# Nanobody design review: a streptococcal phosphate transporter

A helical glutamine distinguishes this site on the sodium-dependent phosphate transporter from Streptococcus: it hydrogen-bonds directly to the backbone of the starting nanobody's CDR3 loop. Nearby lies a hydrophobic patch bordered by charged residues. All structures and outcomes here are computed predictions, not laboratory measurements.

Target, possibly a single domain: MLTNILDSSRDLERIGDHTEALLNLTDYLQRKNVEFSDAALKELEEVYRQTSDFIKDALDSVENNDIEKARSLVERHEAINKIERVLRKTHIKRLNKGECSTQVGVNFIDIISHYTRVSDHAMNLAEKVFAEQI

Starting nanobody: QVQLQESGGGLVQAGGSLRLSCAASGTDFRIFESGWYRQAPGKEREFVATIDRDDDTDYADSVKGRFTISRDNAKNTVYLQMNSLKPEDTAVYYCAVLGVDADSPGYARTYWGQGTQVTVSS

Predicted structure:
């Protein structure tokens, strides 16, 4: 019980750290006038929605001790991670082909990486709900 | 609700060709990647080919130069053109789509078809 509380506090701290990094990155991008394409913005919006809804559901599973909900998040987390890997691969290819600027491509990948870390930590929170059943 | 239907499988002699199709049906579906996987008897399902939203493709080494994946966004259909078929290509071929069904539940997931049999005789 104490170990789970300490691990959960660490996961919440990591989520906060990556959220702060995203805010700082967004501020930097605005100051540098970095513009993503409409397609890239739609991709970022979808990952944001999936990550935000995932965190909400993970926290709900912890708050309510909802073992079945927490267990259901495993497959969903895997799909989110697959989408993020596809988007990183796509943008690396665009960058290598010169189809986007270095600044656009690198920052897109960095944003996706922060989203990945947030959803990973949210999954860690949910795992504690059903792992005690083992 | 997204449903995937494969077609185009069958029996063919070695050296022959087949074209597989995978039609996706659903009201509102955002696709990030589509692909083909195959499973021979007694073996694990293995990657064959993928195509992303930029039409960038990736292939298993065993099929490079023989297979071509393509898509038609207007028809929500993914194709696998299989040329120079070998007996080793004999398997059930599965379509897979990584995406989000905006209608319900709106979560990211991989959708799988029911599979189509490809048999290559010597």
């Amino acid at each position: 019980m104490l170990t789970n509380i300490l691990d959960s506090s660490r996961d919440l701290e990591r989520i906060g750290d990556h959220t702060e990094a995203l805010l700082n990155l967004t501020d930097y991008l605005q100051r540098k006038n970095v513009e993503f394409s409409d397609a890239a913005l739609k991709e970022l919006e979808e990952v944001y929605r999936q990550t935000s809804d995932f965190i909400k559901d993970a926290l709900d599973s912890v708050e309510n001790n909802d073992i079945e909900k927490a267990r259901s998040l495993v497959e969903r987390h895997e799909a989110i991670n697959k989408i993020e890997r596809v988007l990183r691969k796509t943008h690396i290819k665009r960058l290598n082909k010169g189809e986007c600027s270095t600044q656009v491509g690198v920052n897109f990948i960095d944003i996706i990486s922060h989203y990945t870390r947030v959803s990973d930590h949210a999954m860690n929170l949910a795992e504690k709900v059903f792992a005690e059943q083992i | 609700q997204v449903q995937l239907q494969e077609s185009g499988g069958g029996l063919v002699q070695a050296g022959g060709s087949l074209r597989l199709s995978c039609a996706a049906s659903g009201t509102d579906f955002r696709i990030f990647e589509s692909g083909w996987y195959r499973q021979a008897p007694g073996k694990e399902r293995e990657f064959v080919a993928t195509i992303d939203r930029d039409d960038d493709t990736d292939y298993a080494d065993s099929v490079k130069g023989r297979f071509t994946i393509s898509r038609d966004n207007a028809k929500n259909t993914v194709y696998l053109q299989m040329n120079s078929l070998k007996p080793e290509d004999t398997a059930v071929y599965y379509c897979a789509v990584l995406g989000v069904d905006a209608d319900s539940p709106g979560y990211a997931r991989t959708y799988w078809g029911q599979g189509t049999q490809v048999t290559v005789s010597s």

Numbering is sequential along each chain, with no antibody scheme, and mutations always belong to the nanobody. Each variant is built on, and compared with, the best design so far.

## CDR1 and its surroundings

Phe32Trp + Asp52Thr + Tyr107Pro gives a large predicted loss. In the starting design, Phe32 lies against target Glu46, Ile83 and Leu87, Asp52 hydrogen-bonds to target Thr90, and Tyr107 rests on target Arg76. The variant cannot be placed reliably, and no single mutation can be blamed.

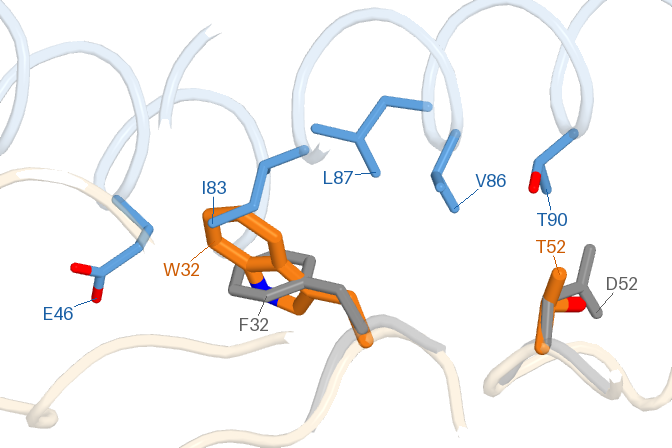
Phe32Trp and Asp52Thr laid onto the earlier pose near target Glu46, Ile83 and Thr90, with old side chains gray, new ones orange and target residues blue. Only one of the repeated predictions is pictured each time, with dashes for its possible hydrogen bonds; the text counts only contacts that most of the models share.

Phe32Tyr is predicted to strengthen binding and is carried forward. The ring keeps target Ile83 and Leu87 but leaves Glu46. In CDR2, Asp52 gains a salt bridge to target Lys89, while Arg53 and Asp54 settle against target Val86 and Thr90, respectively. Although nanobody Glu33 loses its contact with Val86, the benefit may come from better seating of CDR2.

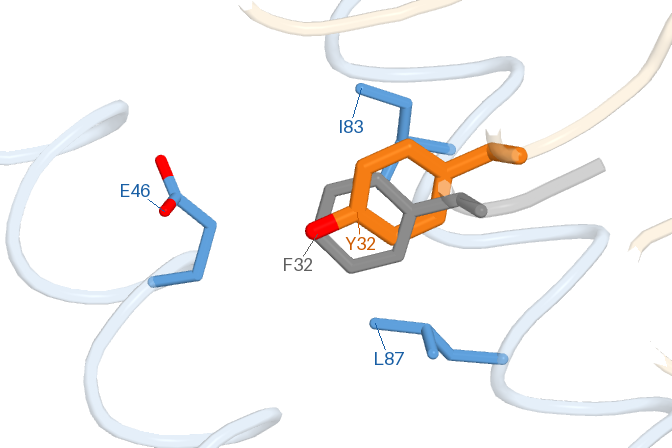
Phe32Tyr beside target Glu46, Ile83 and Leu87.

Arg30His leaves predicted binding about the same and is not kept. Arginine forms a salt bridge with target Glu46 but sits near the target's positive Arg49, whereas histidine makes no lasting contact. Losing an attraction and a repulsion together may balance out.

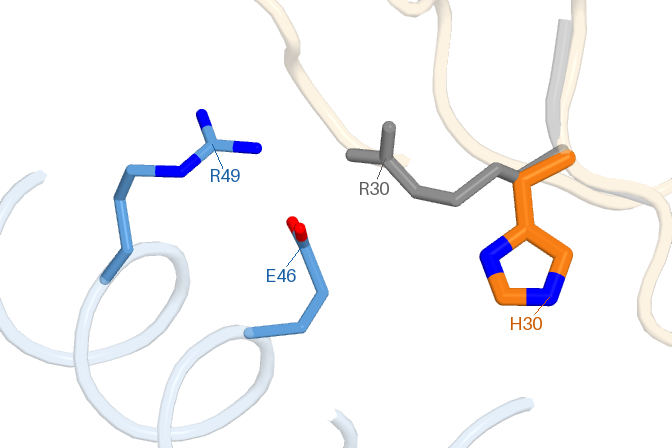
Arg30His beside target Glu46 and Arg49.

## CDR3 around target Arg76 and Ala79

Arg109Met makes no appreciable difference to predicted binding, so arginine stays. A glancing contact with target Ala79 gives way to packing against target Arg76, apparently to little effect.

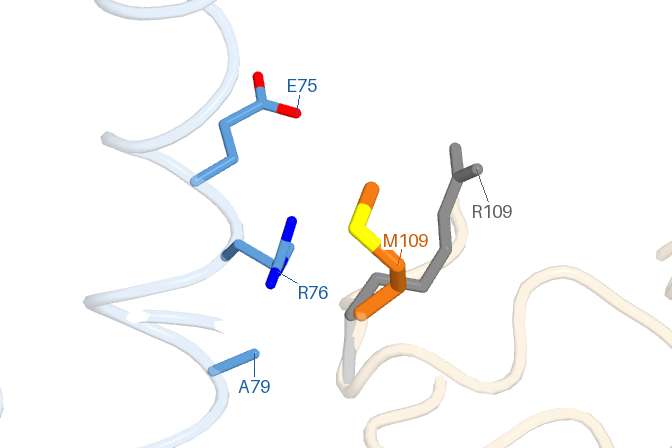
Arg109Met near target Glu75, Arg76 and Ala79.

With Tyr107His, the nanobody is predicted to bind far more weakly. Tyrosine lies against target Arg76 and, in the best design so far, hydrogen-bonds to target Asp57. The variant has no dependable pose, perhaps because the shorter histidine cannot serve both partners.

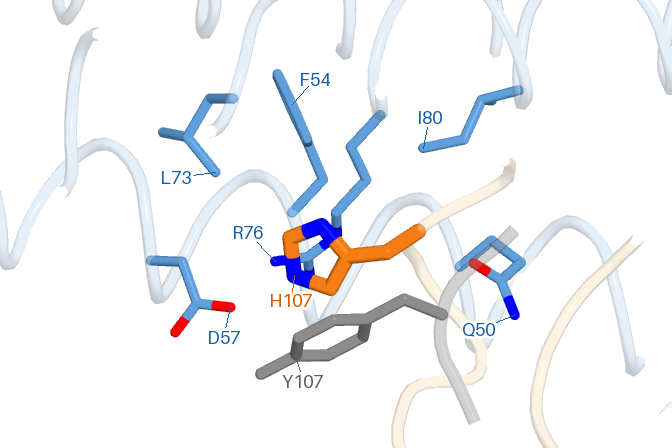
Tyr107His laid onto the earlier pose near target Phe54, Asp57 and Arg76.

Ala108Gln is predicted to weaken binding sharply. Alanine fits against target Ala79 and Ile80 while its backbone hydrogen-bonds to target Gln50. No convincing complex emerges with glutamine, which probably needs more room than this spot offers.

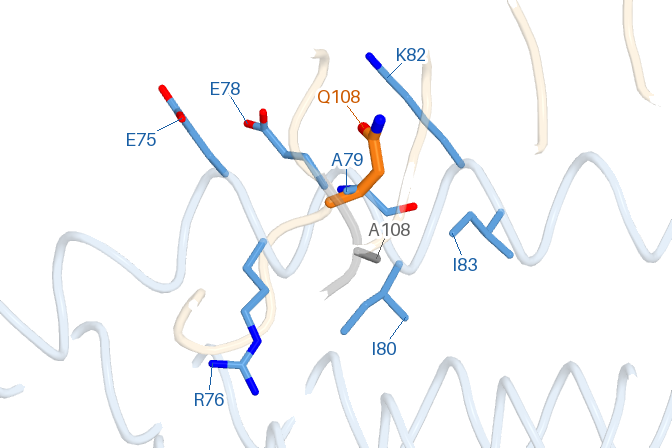
Ala108Gln laid onto the earlier pose near target Arg76, Ala79 and Ile80.

## CDR2 and the adjoining hydrophobic patch

Arg53Ser + Leu98Met + Thr110Lys brings a large predicted loss. Beforehand, Arg53 forms a salt bridge with target Glu43, Leu98 covers target Ala79, Lys82 and Ile83, and Thr110 grazes the first two of these. A lost salt bridge, altered packing or a new positive charge near target Lys82 could each contribute, but the variant's placement is too uncertain to tell.

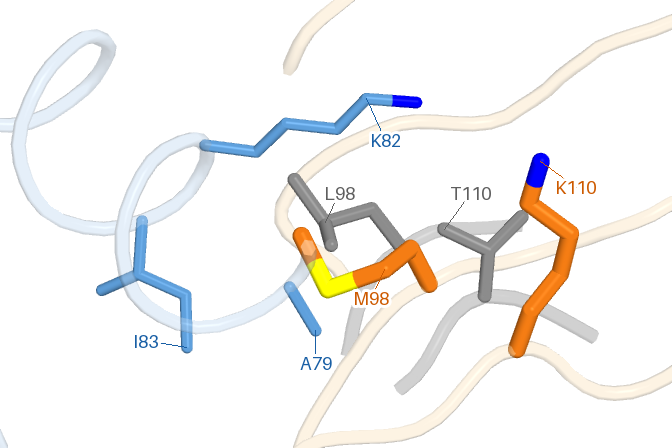
Leu98Met and Thr110Lys near target Ala79, Lys82 and Ile83.

Tyr32Phe + Arg53Leu + Asp54Tyr brings a predicted gain and becomes the best design so far. Phe32 recovers its contact with target Glu46. Leu53 gives up the salt bridge to target Glu43 and the contact with Val86, and lies against target Glu43 and Leu87 instead. Where Asp54 meets only target Thr90, Tyr54 retains that packing and reaches target Glu43 and Arg94, touching and hydrogen-bonding to both. Tyrosine plausibly suits these charged residues because its ring can cover their carbon stems while it still makes polar contacts, although no mutation's share is isolated.

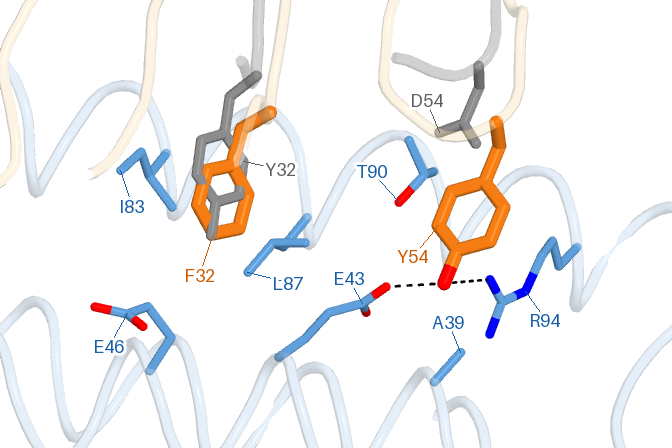
Asp54Tyr and Tyr32Phe with target Glu43, Glu46, Leu87, Thr90 and Arg94.

## The loops facing target Glu46 and Gln50

Gly106Lys is predicted to be roughly neutral and is not retained. Either residue hydrogen-bonds to target Gln50 through its backbone, which may explain the tolerance. New contacts between nanobody Arg30 and target Lys42 bring no evident benefit.

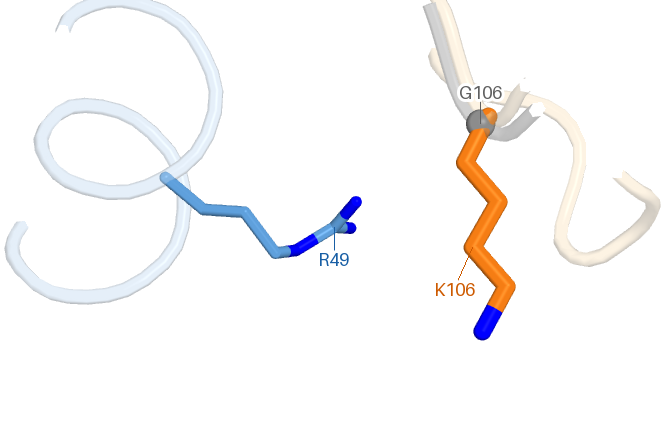
Gly106Lys beside target Arg49.

After Arg30Ile + Phe32Tyr + Val100Ile, predicted binding is essentially level, and the best design so far stands. Ile30 replaces the salt bridge to target Glu46 with simple packing, and Tyr32 loses touch with that glutamate. Ile100 keeps valine's contact with target Glu46 and adds Gln50 and Ile83. Gains and losses may offset one another.

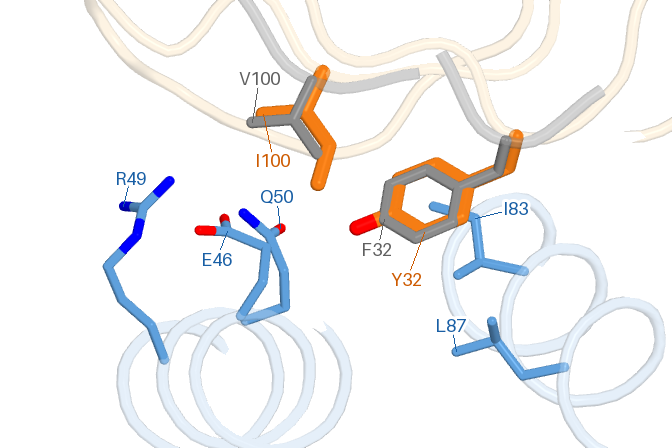
Phe32Tyr and Val100Ile near target Glu46, Gln50, Ile83 and Leu87.

## The side chains around target Ile83

Asp56Asn + Leu98Phe + Val100Ile is predicted to bind much more weakly. Asparagine cannot keep Asp56's salt bridge to target Lys93, and phenylalanine may crowd Leu98's place against target Ala79, Lys82 and Ile83. Ile100 is tolerated in the preceding variant, so the other two are likelier causes, but there is no reliable pose to check.

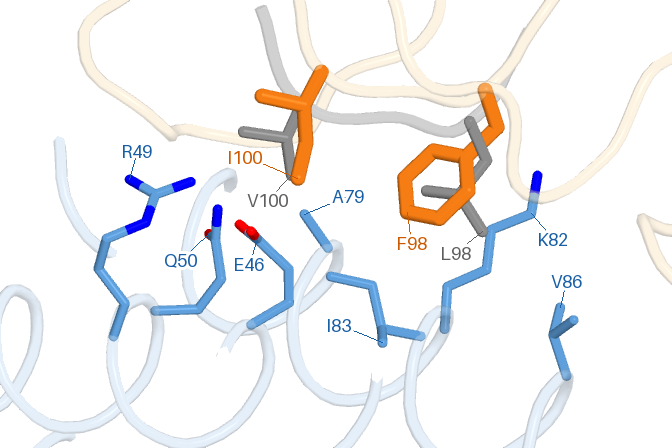
Leu98Phe and Val100Ile near target Gln50, Ala79, Lys82 and Ile83.

Leu98Met alone produces a large predicted loss. Methionine touches the same target residues as leucine, so its own contacts do not explain the result. Elsewhere, nanobody Phe32 loses target Glu46 and Leu87, and nanobody Glu33 loses target Val86, while CDR2 gains contacts. Leucine's branched shape may hold the nanobody at an angle that suits CDR1.

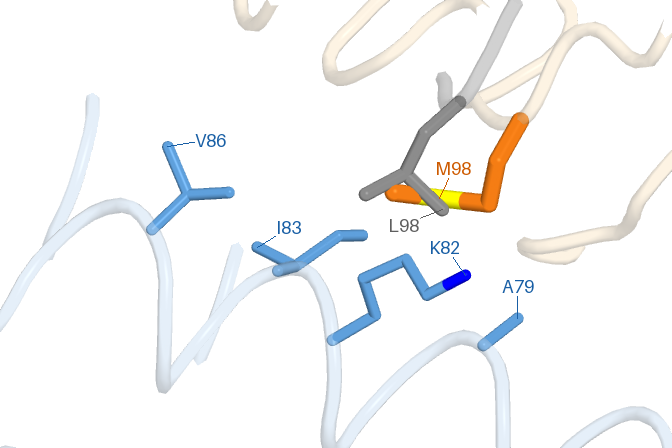
Leu98Met beside target Ala79, Lys82, Ile83 and Val86.

Phe32Met is predicted to weaken binding greatly. The ring spanning target Glu46, Ile83 and Leu87 is gone, and the nanobody finds no well-defined position. A flexible hydrophobic chain seems a poor substitute for the flat ring that phenylalanine and tyrosine share.

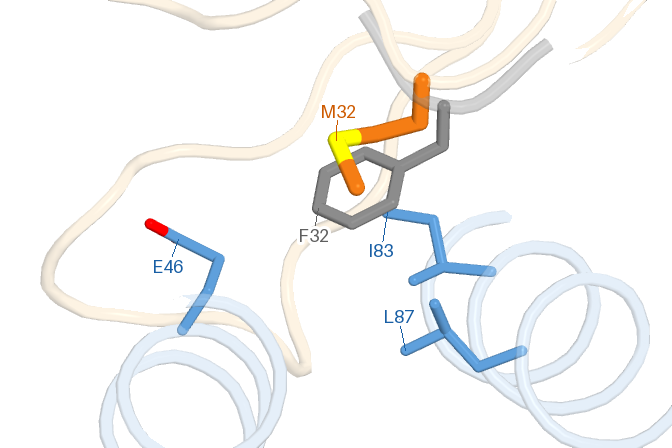
Phe32Met laid onto the earlier pose near target Glu46, Ile83 and Leu87.

For Leu53Tyr + Gly106Ser + Ala108Val, the result is a steep predicted loss. The original residues contact target Glu43 and Leu87 from CDR2, and target Gln50, Ala79 and Ile80 from CDR3; their replacements cannot be located with confidence. Since position 106 accepts lysine and position 108 rejects glutamine, crowding by valine is plausible, though Tyr53 may also contribute.

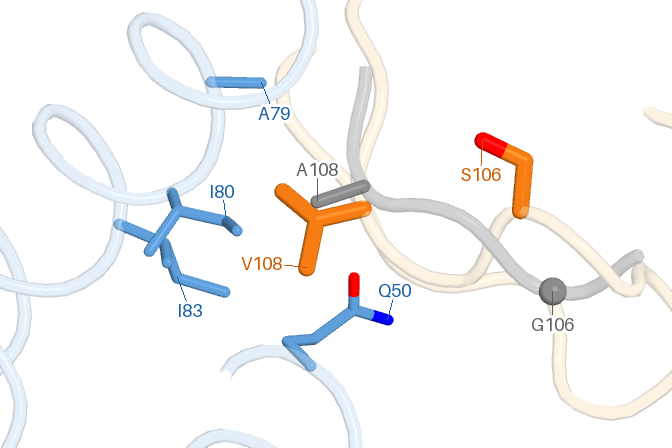
Ala108Val and Gly106Ser near target Gln50, Ala79, Ile80 and Ile83.

Val100Asn leads to a large predicted loss. Valine's packing against target Glu46 is replaced by a hydrogen bond to target Gln50, while nanobody Gly106 and Ala108 both lose their backbone bonds to that glutamine. The new amide may compete with the loop for its partner.

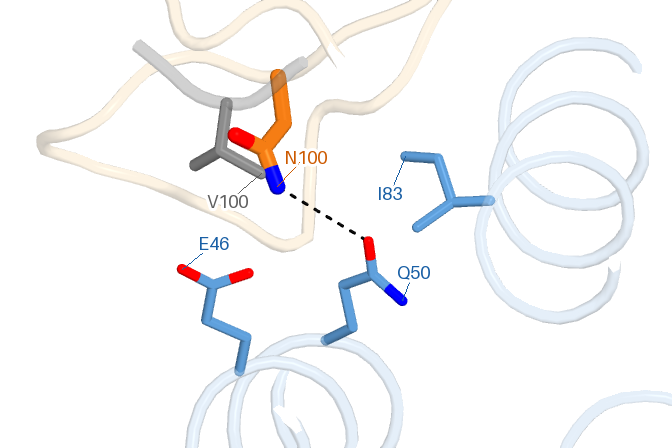
Val100Asn beside target Glu46, Gln50 and Ile83.

Val100Ile is predicted to bind more tightly and is kept. The side chain trades target Glu46 for Gln50 and Ile83, leaving the loop's backbone bonds intact, and nanobody Arg30 adds packing against target Glu46. The extra carbon probably fills space at the edge of the hydrophobic patch. Its benefit may be masked in the earlier combinations by the accompanying mutations.

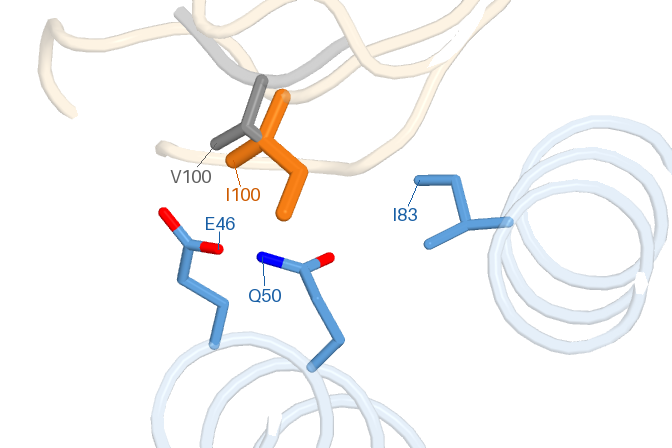
Val100Ile beside target Glu46, Gln50 and Ile83.

## The whole interface

The best design overall carries Arg53Leu + Asp54Tyr + Val100Ile, with position 32 back at phenylalanine. It is predicted to bind far more tightly than the start, through a confidently modelled interface.

Final nanobody: QVQLQESGGGLVQAGGSLRLSCAASGTDFRIFESGWYRQAPGKEREFVATIDLYDDTDYADSVKGRFTISRDNAKNTVYLQMNSLKPEDTAVYYCAVLGIDADSPGYARTYWGQGTQVTVSS

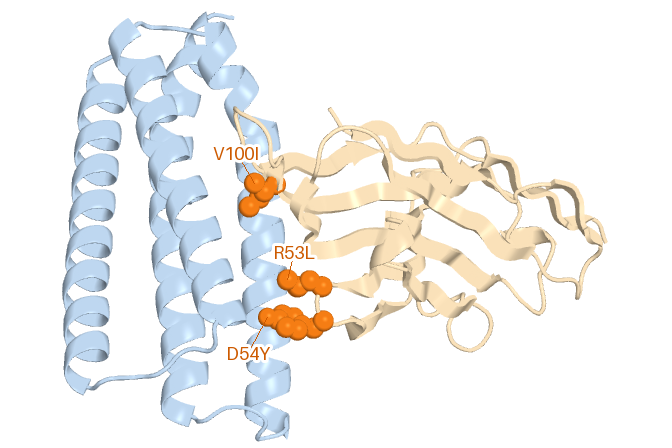
The final complex, with the target pale blue, the nanobody pale orange and side chains that differ from the start as orange spheres.

The predictions favor closely fitted hydrophobic side chains around target Ile83: phenylalanine or tyrosine at nanobody position 32, leucine at 98 and isoleucine at 100. In CDR3, they favor a small Ala108, Tyr107 against target Arg76, and intact backbone bonds from positions 106 and 108 to target Gln50. In CDR2, Leu53 and Tyr54 are favored together, covering target Glu43, Leu87, Thr90 and Arg94.

Nanobody positions 30, 106 and 109 each tolerate some change without predicted benefit. The mutations to avoid are methionine at 32 or 98, asparagine at 100, histidine at 107 and added bulk at 108.